Scientist: How can a nanobody grip a patch where greasy side chains, such as leucine, methionine and phenylalanine, lie among charged ones? Covering the former tends to help, but burying a charge without a partner is costly. The target is fatty acid-binding protein 1-like isoform X1 from Lineus longissimus, or possibly one domain of it.

Target: MIMSLDQVVGSWEYDTSENVEEYMDDLGLSDEMKEKARQSQPRYEIEHDGTTWTFRAIMGDFKRETKFKLGEAFQTSTIDGREVTSTVRQDGNKLVEEQAHPAFNSTITRWVEGDNLMMTITAKSVMCKVKYRKTD

Starting nanobody: QVKLQESGGGLVQPGGSLRLSCASSVPLDSLLIVGWYRQAPGKQRELVAGIYGKSITSYADSVKGRFTISRDDAKNTVFLQMNSLTTEDTAVYYCNAVDLDSRGVQKYWGQGTQVTVSS

Co-folded model of the target and the binder:
Amino acid sequence: MIMSLDQVVGSWEYDTSENVEEYMDDLGLSDEMKEKARQSQPRYEIEHDGTTWTFRAIMGDFKRETKFKLGEAFQTSTIDGREVTSTVRQDGNKLVEEQAHPAFNSTITRWVEGDNLMMTITAKSVMCKVKYRKTD
Amino acid sequence: QVKLQESGGGLVQPGGSLRLSCASSVPLDSLLIVGWYRQAPGKQRELVAGIYGKSITSYADSVKGRFTISRDDAKNTVFLQMNSLTTEDTAVYYCNAVDLDSRGVQKYWGQGTQVTVSS
Repeated sequence: MIMSLDQVVGSWEYDTSENVEEYMDDLGLSDEMKEKARQSQPRYEIEHDGTTWTFRAIMGDFKRETKFKLGEAFQTSTIDGREVTSTVRQDGNKLVEEQAHPAFNSTITRWVEGDNLMMTITAKSVMCKVKYRKTD
Repeated sequence: QVKLQESGGGLVQPGGSLRLSCASSVPLDSLLIVGWYRQAPGKQRELVAGIYGKSITSYADSVKGRFTISRDDAKNTVFLQMNSLTTEDTAVYYCNAVDLDSRGVQKYWGQGTQVTVSS
């Protein structure tokens, strides 16, 4: 199963997104916060050793590394600053992350289409879709 | 830089009330999350209440129905109204803010204010 996800491994930079304004509005972000979020374009580095996954989120000078095993809950911070309990599972060729927080939960789904890492983020009732391109 | 200053802590009898205030050096609309944590002796710091964005509130189960978080944007101040206090609410209460800048997510903490519930 992990070998079917090897396409997710790599370095990925932000390309474009869909429905991001509605998503931010659903979360109640102020105009100032939405502008800051538009200027923040995270890059991801994803790898694994067969058992342990490593995700690195890079945004400007910020770098956050998270290590986890599929199916095992772990504590982490989201890029929007919530301290969450996360679990990541495989669903076919997709990685599905469930993030639990008292304010609201999030589901993040990641998979590869060609040279693109696709990501959907659902919080509350609105879904945002983000596309990243490979940066070899 | 975001500076946070708590006030309103003190000694109160069980069943009493206190209102904590947290003054922010920046407009609250510039912050992703504002809220309150607490830490009792020998325990880990825990979330008490928070506001995500403008209006999404959350509360720890132990304080639901007794505590209310609110904000006054004109005063750049976040409040925690604490009613029906028990000795288990005794802790240092910390104001917390989360901001986003070019370096990513930044978290800011006040110095804390002591709340002691004792007969």

Colleague: All structures and effects on binding here are computed estimates, not measurements. Numbering is sequential along each chain, without an antibody scheme. The best design so far is the baseline, and each trial mutates it.

Scientist: We begin with S58Y in CDR2, where serine rests against the target's Pro102 and Ala103. Is binding predicted to improve?

Colleague: Yes, greatly, and this becomes the baseline. Tyr58 keeps both contacts and reaches the target's His101. Its broad ring probably covers more of that loop than serine can.

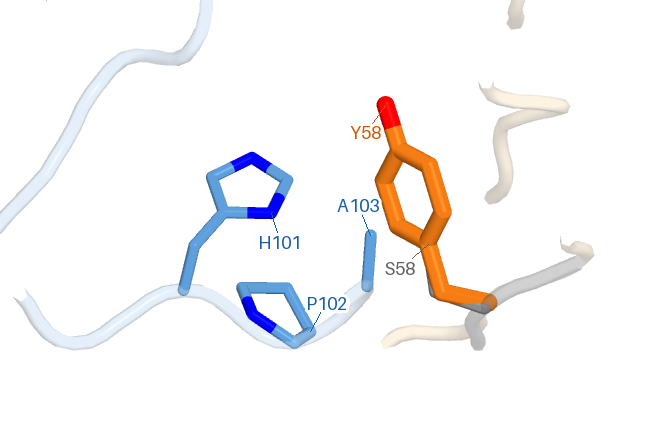
S58Y beside target His101, Pro102 and Ala103, with the old side chain gray, the new orange and the target blue. The close-ups each come from a single predicted structure, whose polar contacts are dashed; the text goes by what most predictions agree on, which may be fewer bonds.

Scientist: In CDR3, Lys107 forms a salt bridge with the target's Glu83. Does K107S weaken or strengthen the predicted grip?

Colleague: Neither, so lysine stays. Ser107 makes no lasting contact. The bridge seems worth little, perhaps because water competes for both charges.

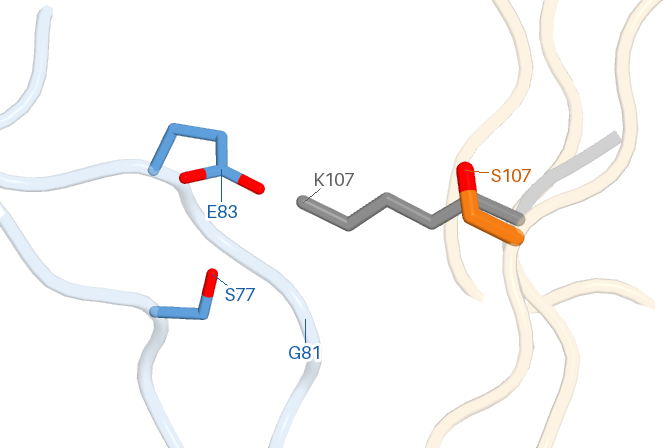
K107S near target Ser77, Gly81 and Glu83.

Scientist: Next come L32F and Y52D. CDR1's Leu32 touches target Asp80. CDR2's Tyr52 hydrogen-bonds to Asp80 and lies against Leu27, Leu29, Arg82 and Phe104. Would this variant outcompete the baseline?

Colleague: No, it is predicted to lose badly, with no reliable placement on the target. Trading the ring for a negative charge near Asp80 could explain that, but so could crowding by Phe32.

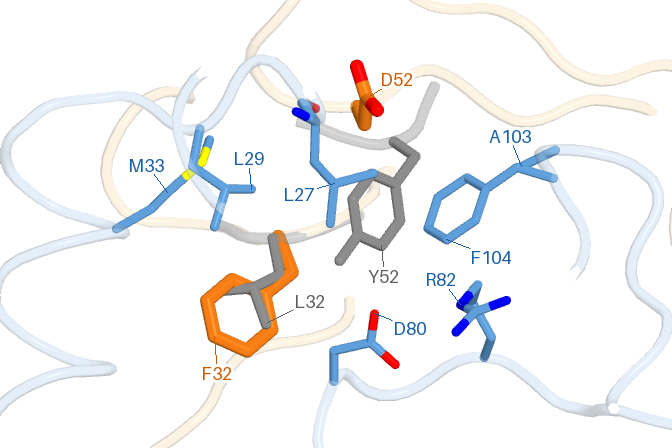
Y52D and L32F overlaid on the baseline pose, near target Leu27, Leu29, Asp80 and Phe104.

Scientist: CDR3's Arg103 only grazes target Met59 and Phe62. Does R103L improve modelled binding?

Colleague: No, it is on a par, and the baseline stands. Leucine grazes the same residues, while the binder's Leu32 picks up target Leu29. Position 103 may be too peripheral for greasiness to pay.

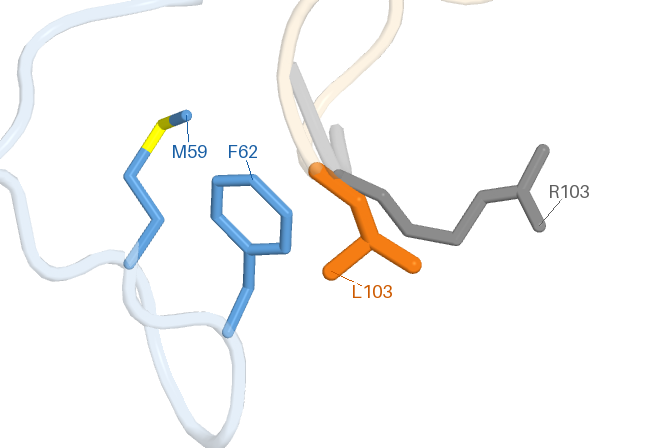
R103L near target Met59 and Phe62.

Scientist: Now I56N joins R103Y at that grazing position. CDR2's Ile56 sits against target Leu27, Ala103, Phe104 and Lys124. What happens to the predicted grip?

Colleague: It is essentially unchanged, so neither is kept. Asn56 leaves Leu27 and merely brushes the others, while Tyr103 skims Met59 and Phe62. Either the isoleucine contributes little or the mutations offset each other.

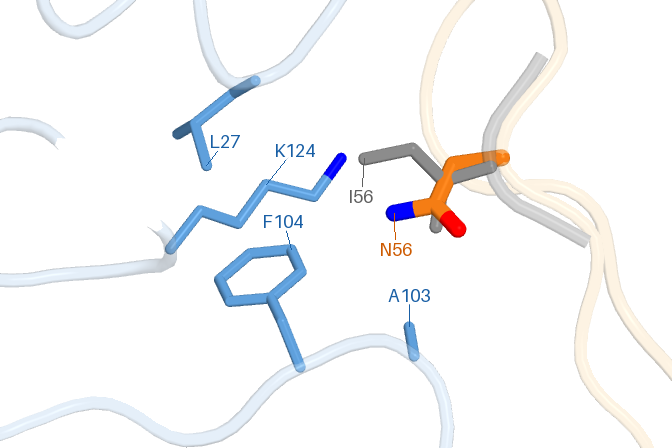
I56N near target Leu27, Ala103, Phe104 and Lys124.

Scientist: Consider G53R with D101I. CDR2's Gly53 lightly touches target Leu27, Gly28, Leu29 and Met33, and CDR3's Asp101 brushes Ser40. Would the pair beat the baseline?

Colleague: No, it is expected to fall far behind, and its position on the target is uncertain. Arginine may not fit where glycine sits, although Ile101 could share the blame.

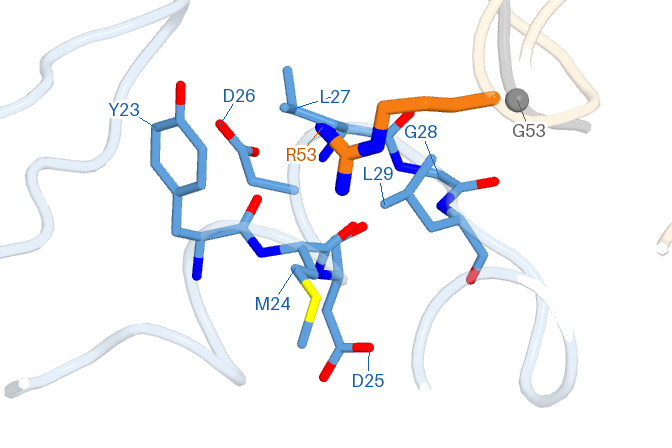
G53R overlaid on the baseline pose, near target residues Tyr23 through Leu29.

Scientist: G53S puts a smaller residue beside that target loop. It comes with L100I in CDR3, where leucine meets target Lys36 and Ala37. Is predicted binding better?

Colleague: No, it declines sharply, with no trustworthy arrangement. Even serine may be too large at 53, or isoleucine's branching near the backbone may disturb CDR3. This trial cannot separate them.

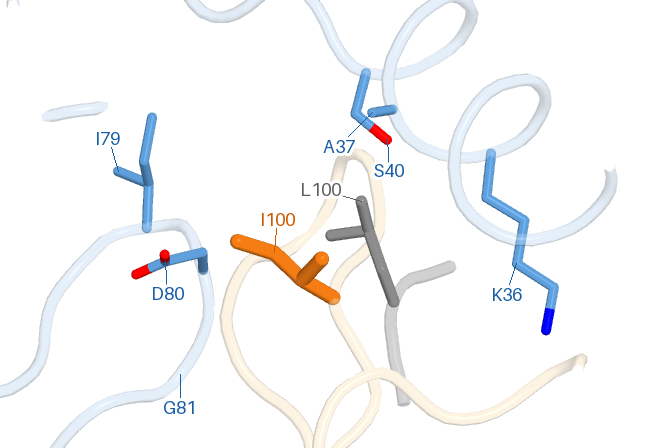
L100I overlaid on the baseline pose, near target Lys36, Ala37, Ser40 and Ile79.

Scientist: G53L offers that loop a greasy side chain, and S102I replaces a CDR3 serine that skims target Met59. Is the modelled grip weaker or stronger?

Colleague: Far weaker, and the binder finds no convincing seat. Gly53 is the common thread in these losses, which suggests tight space or a backbone shape needing glycine, though each had a second mutation.

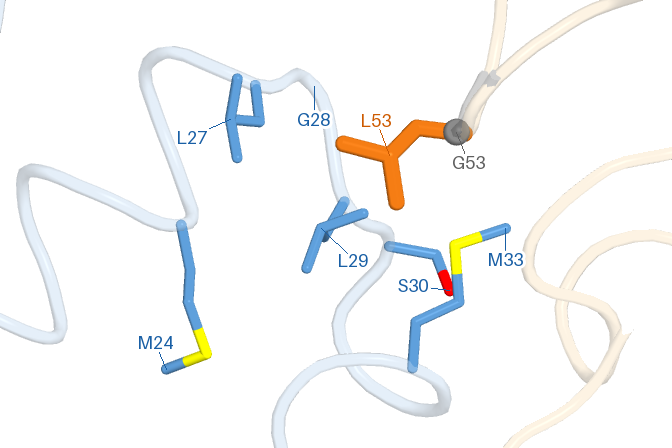
G53L overlaid on the baseline pose, near target Leu27, Gly28, Leu29 and Met33.

Scientist: Take R103Y alone, replacing the arginine that grazes target Met59 and Phe62. Would it outcompete the baseline?

Colleague: Plausibly not; the predictions are evenly matched, so arginine stays. Tyrosine just reaches target Asp61 and Phe62. This also suggests that it was not masking a large cost from I56N.

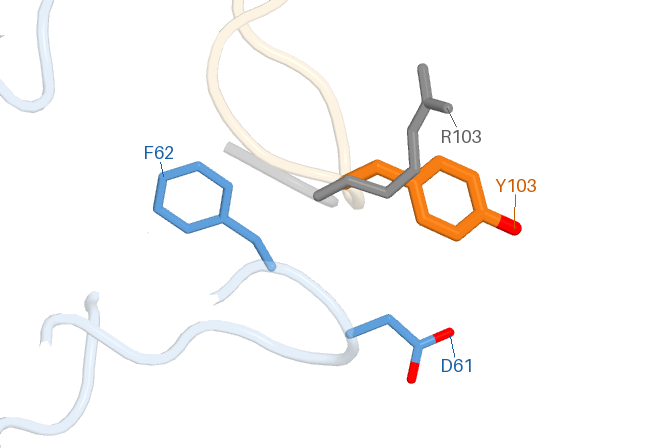
R103Y near target Asp61 and Phe62.

Scientist: Y52V replaces the ring that bonds to target Asp80, and V105L enlarges a CDR3 valine lying against target Ile79, Asp80 and Gly81. Does computed binding improve?

Colleague: No, it drops steeply, leaving the docking uncertain. Valine has neither tyrosine's reach nor its hydroxyl, a likely cause, but Leu105 might also fit poorly.

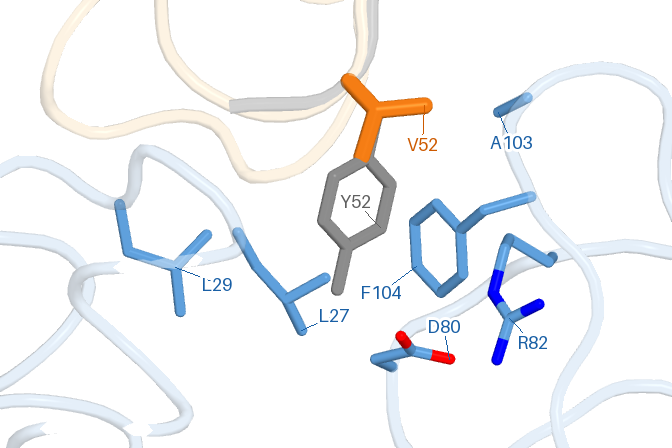
Y52V overlaid on the baseline pose, near target Leu27, Leu29, Asp80, Arg82 and Phe104.

Scientist: Y52R puts a positive charge where tyrosine meets target Asp80, and R103L again replaces the grazing arginine. How does the predicted grip respond?

Colleague: It weakens greatly. Since R103L alone is neutral, Y52R is the likely cause. Arg52 forms a salt bridge with Asp80 and hydrogen-bonds to the target backbone, but sits near the target's positive Arg82 and no longer lies against its leucines. CDR1 also loses contacts with target Ser30 and Glu32. Apparently a salt bridge cannot replace the ring's fit.

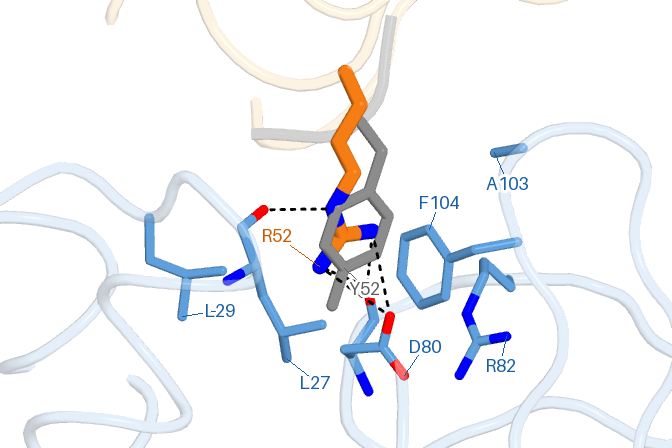
Y52R among target Leu27, Leu29, Asp80, Arg82 and Phe104.

Scientist: L100F enlarges the leucine against target Lys36 and Ala37. Would that version win?

Colleague: Probably not; it is predicted to tie, and leucine stays. Phe100 keeps Lys36 and reaches Ser40, Met59 and Ile79, but leaves Ala37, while the binder's Val105 loses Ile79. Gains and losses may cancel.

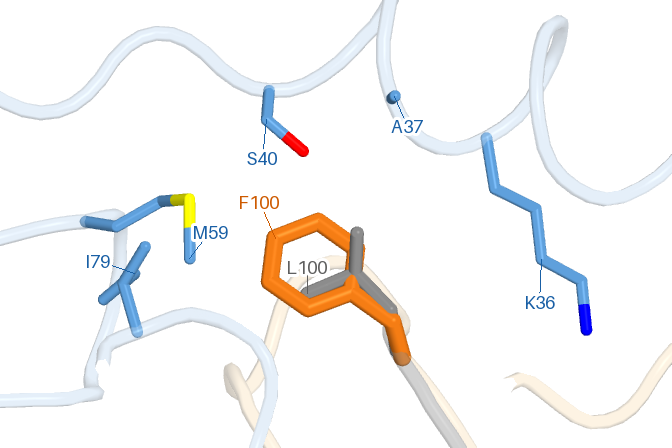
L100F near target Lys36, Ala37, Ser40, Met59 and Ile79.

Scientist: What about G53V alone, at the glycine brushing target Leu27, Gly28, Leu29 and Met33? Is binding expected to improve?

Colleague: No, it declines. Valine presses against Gly28, Leu29 and Met33, but the binder's Asp29 and Ser30 lose their respective contacts with target Ser30 and Glu32. Added bulk seems to dislodge CDR1, consistent with the other substitutions at 53.

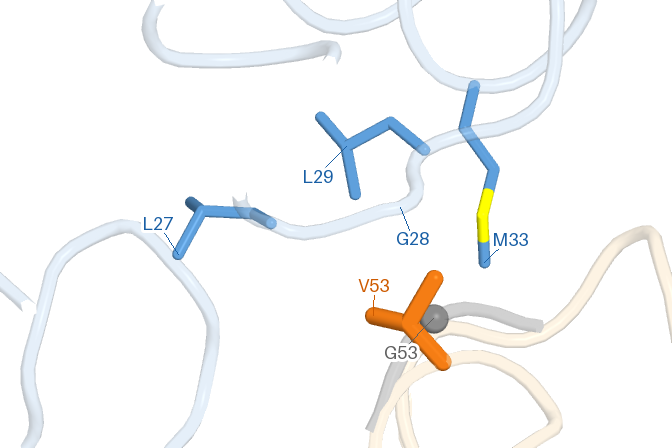
G53V beside target Leu27, Gly28, Leu29 and Met33.

Scientist: CDR2's Lys54 touches target Ser30 and makes a backbone-to-backbone hydrogen bond with Gly28. Does K54Y loosen or tighten the predicted hold?

Colleague: Neither, so lysine remains. Tyr54 keeps both interactions and adds target Leu29, while CDR1 contacts shuffle. The backbone bond needs no particular side chain, which may explain the tolerance.

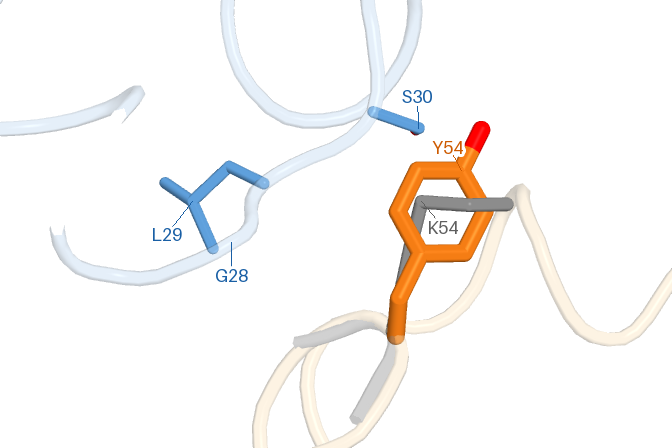
K54Y beside target Gly28, Leu29 and Ser30.

Scientist: L100Y puts tyrosine in place of the leucine touching target Lys36 and Ala37. Would it outcompete the baseline?

Colleague: They look evenly matched in the prediction, so it is not kept. Tyr100 meets Lys36, Met59 and Ile79, while the binder's Tyr52 loses target Leu29. As with phenylalanine, the ring seems only to redistribute contact.

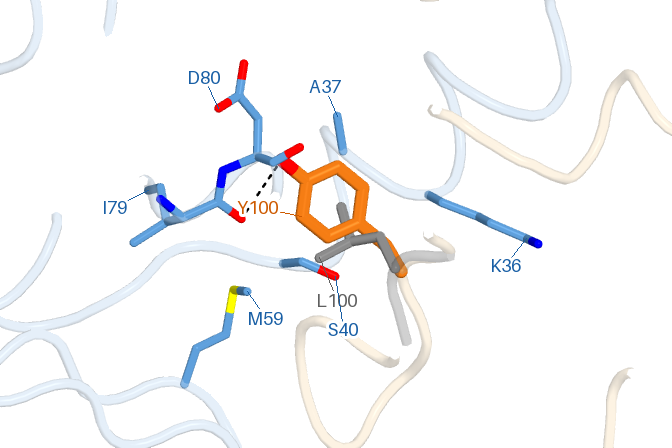
L100Y near target Lys36, Met59 and Ile79.

Scientist: Next are T57P and V105P. CDR2's Thr57 has no persistent target contact, and Val105 lies against target Ile79, Asp80 and Gly81. Is predicted binding improved?

Colleague: Yes, and both enter the baseline alongside Tyr58. Pro105 keeps Ile79 and Gly81 and trades Asp80 for Phe62, while the binder's Asp101 gains a backbone hydrogen bond to target Ser40. Pro57 makes no steady contact. Proline restricts the backbone and may hold either loop in a suitable shape, but neither mutation can be credited alone.

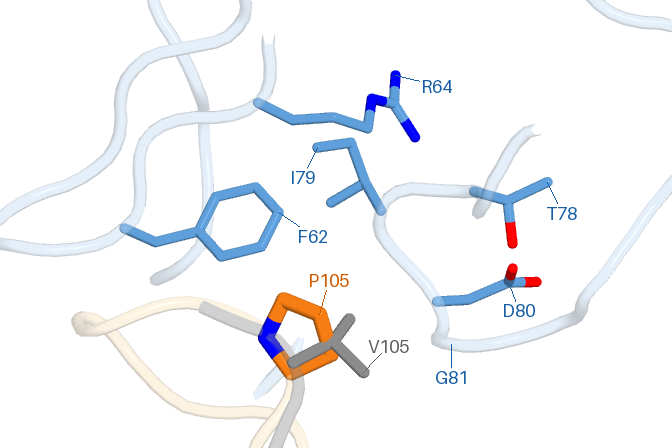
V105P near target Phe62, Ile79, Asp80 and Gly81.

Scientist: Y58V replaces the ring against target His101, Pro102 and Ala103, and P105V replaces the proline against Phe62, Ile79 and Gly81. Is the expected grip stronger or weaker?

Colleague: Much weaker. Val58 loses His101, Val105 loses Phe62, and the binder's Ile56 leaves target Leu27. That fits the earlier benefit of tyrosine at 58, though the cost cannot be divided between the mutations.

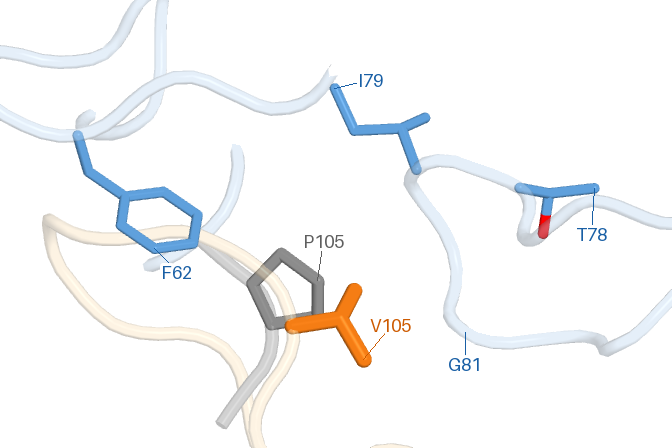
P105V near target Phe62, Thr78, Ile79 and Gly81.

Scientist: CDR3's Gly104 lightly touches target Met59 and Phe62. Would G104R outcompete the baseline?

Colleague: No, it is predicted to lose heavily. The binder docks differently, and Arg104 finds no lasting partner. The original arrangement may need glycine's small size or its backbone freedom.

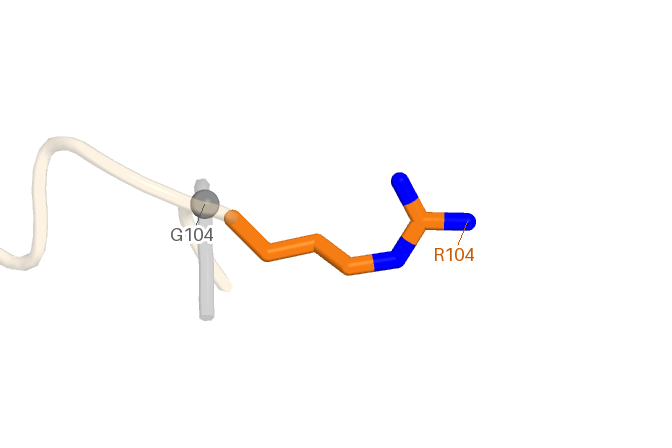
G104R with the baseline binder overlaid on the new pose, where no target residue is near enough to draw.

Scientist: Which design comes out best overall?

Colleague: The one carrying T57P, S58Y and V105P. It is predicted to bind far better than the start, with a confidently modelled interface.

Final nanobody: QVKLQESGGGLVQPGGSLRLSCASSVPLDSLLIVGWYRQAPGKQRELVAGIYGKSIPYYADSVKGRFTISRDDAKNTVFLQMNSLTTEDTAVYYCNAVDLDSRGPQKYWGQGTQVTVSS

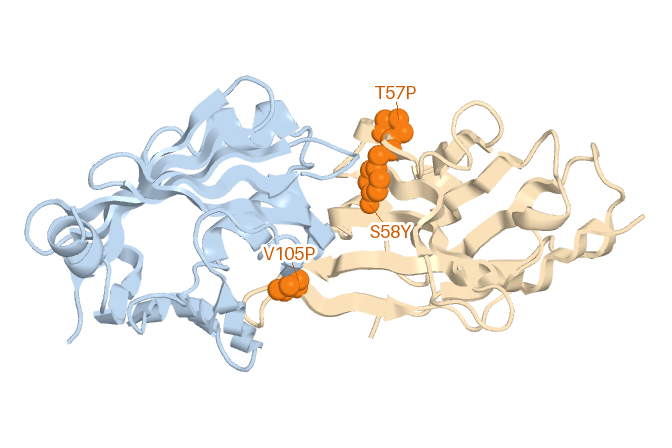
The final complex, with the target pale blue, the binder pale orange and the changed side chains as orange spheres.

Scientist: So what does this target want from a binder?

Colleague: The predictions favor two tyrosines in CDR2. Tyr52 lies among target Leu27, Arg82 and Phe104 and hydrogen-bonds to Asp80, while Tyr58 covers the target loop from His101 to Ala103. They also favor prolines at binder positions 57 and 105, supported as a pair, with the latter against target Phe62 and Ile79. CDR1's contacts with target Ser30 and Glu32 appear worth preserving.

Binder positions 54, 56, 103 and 107 tolerate the replacements tried, and 100 accepts leucine or an aromatic ring, so extra contacts alone promise little. The predictions argue against shrinking or charging the binder's Tyr52, adding a side chain at its Gly53, or putting arginine in place of its Gly104.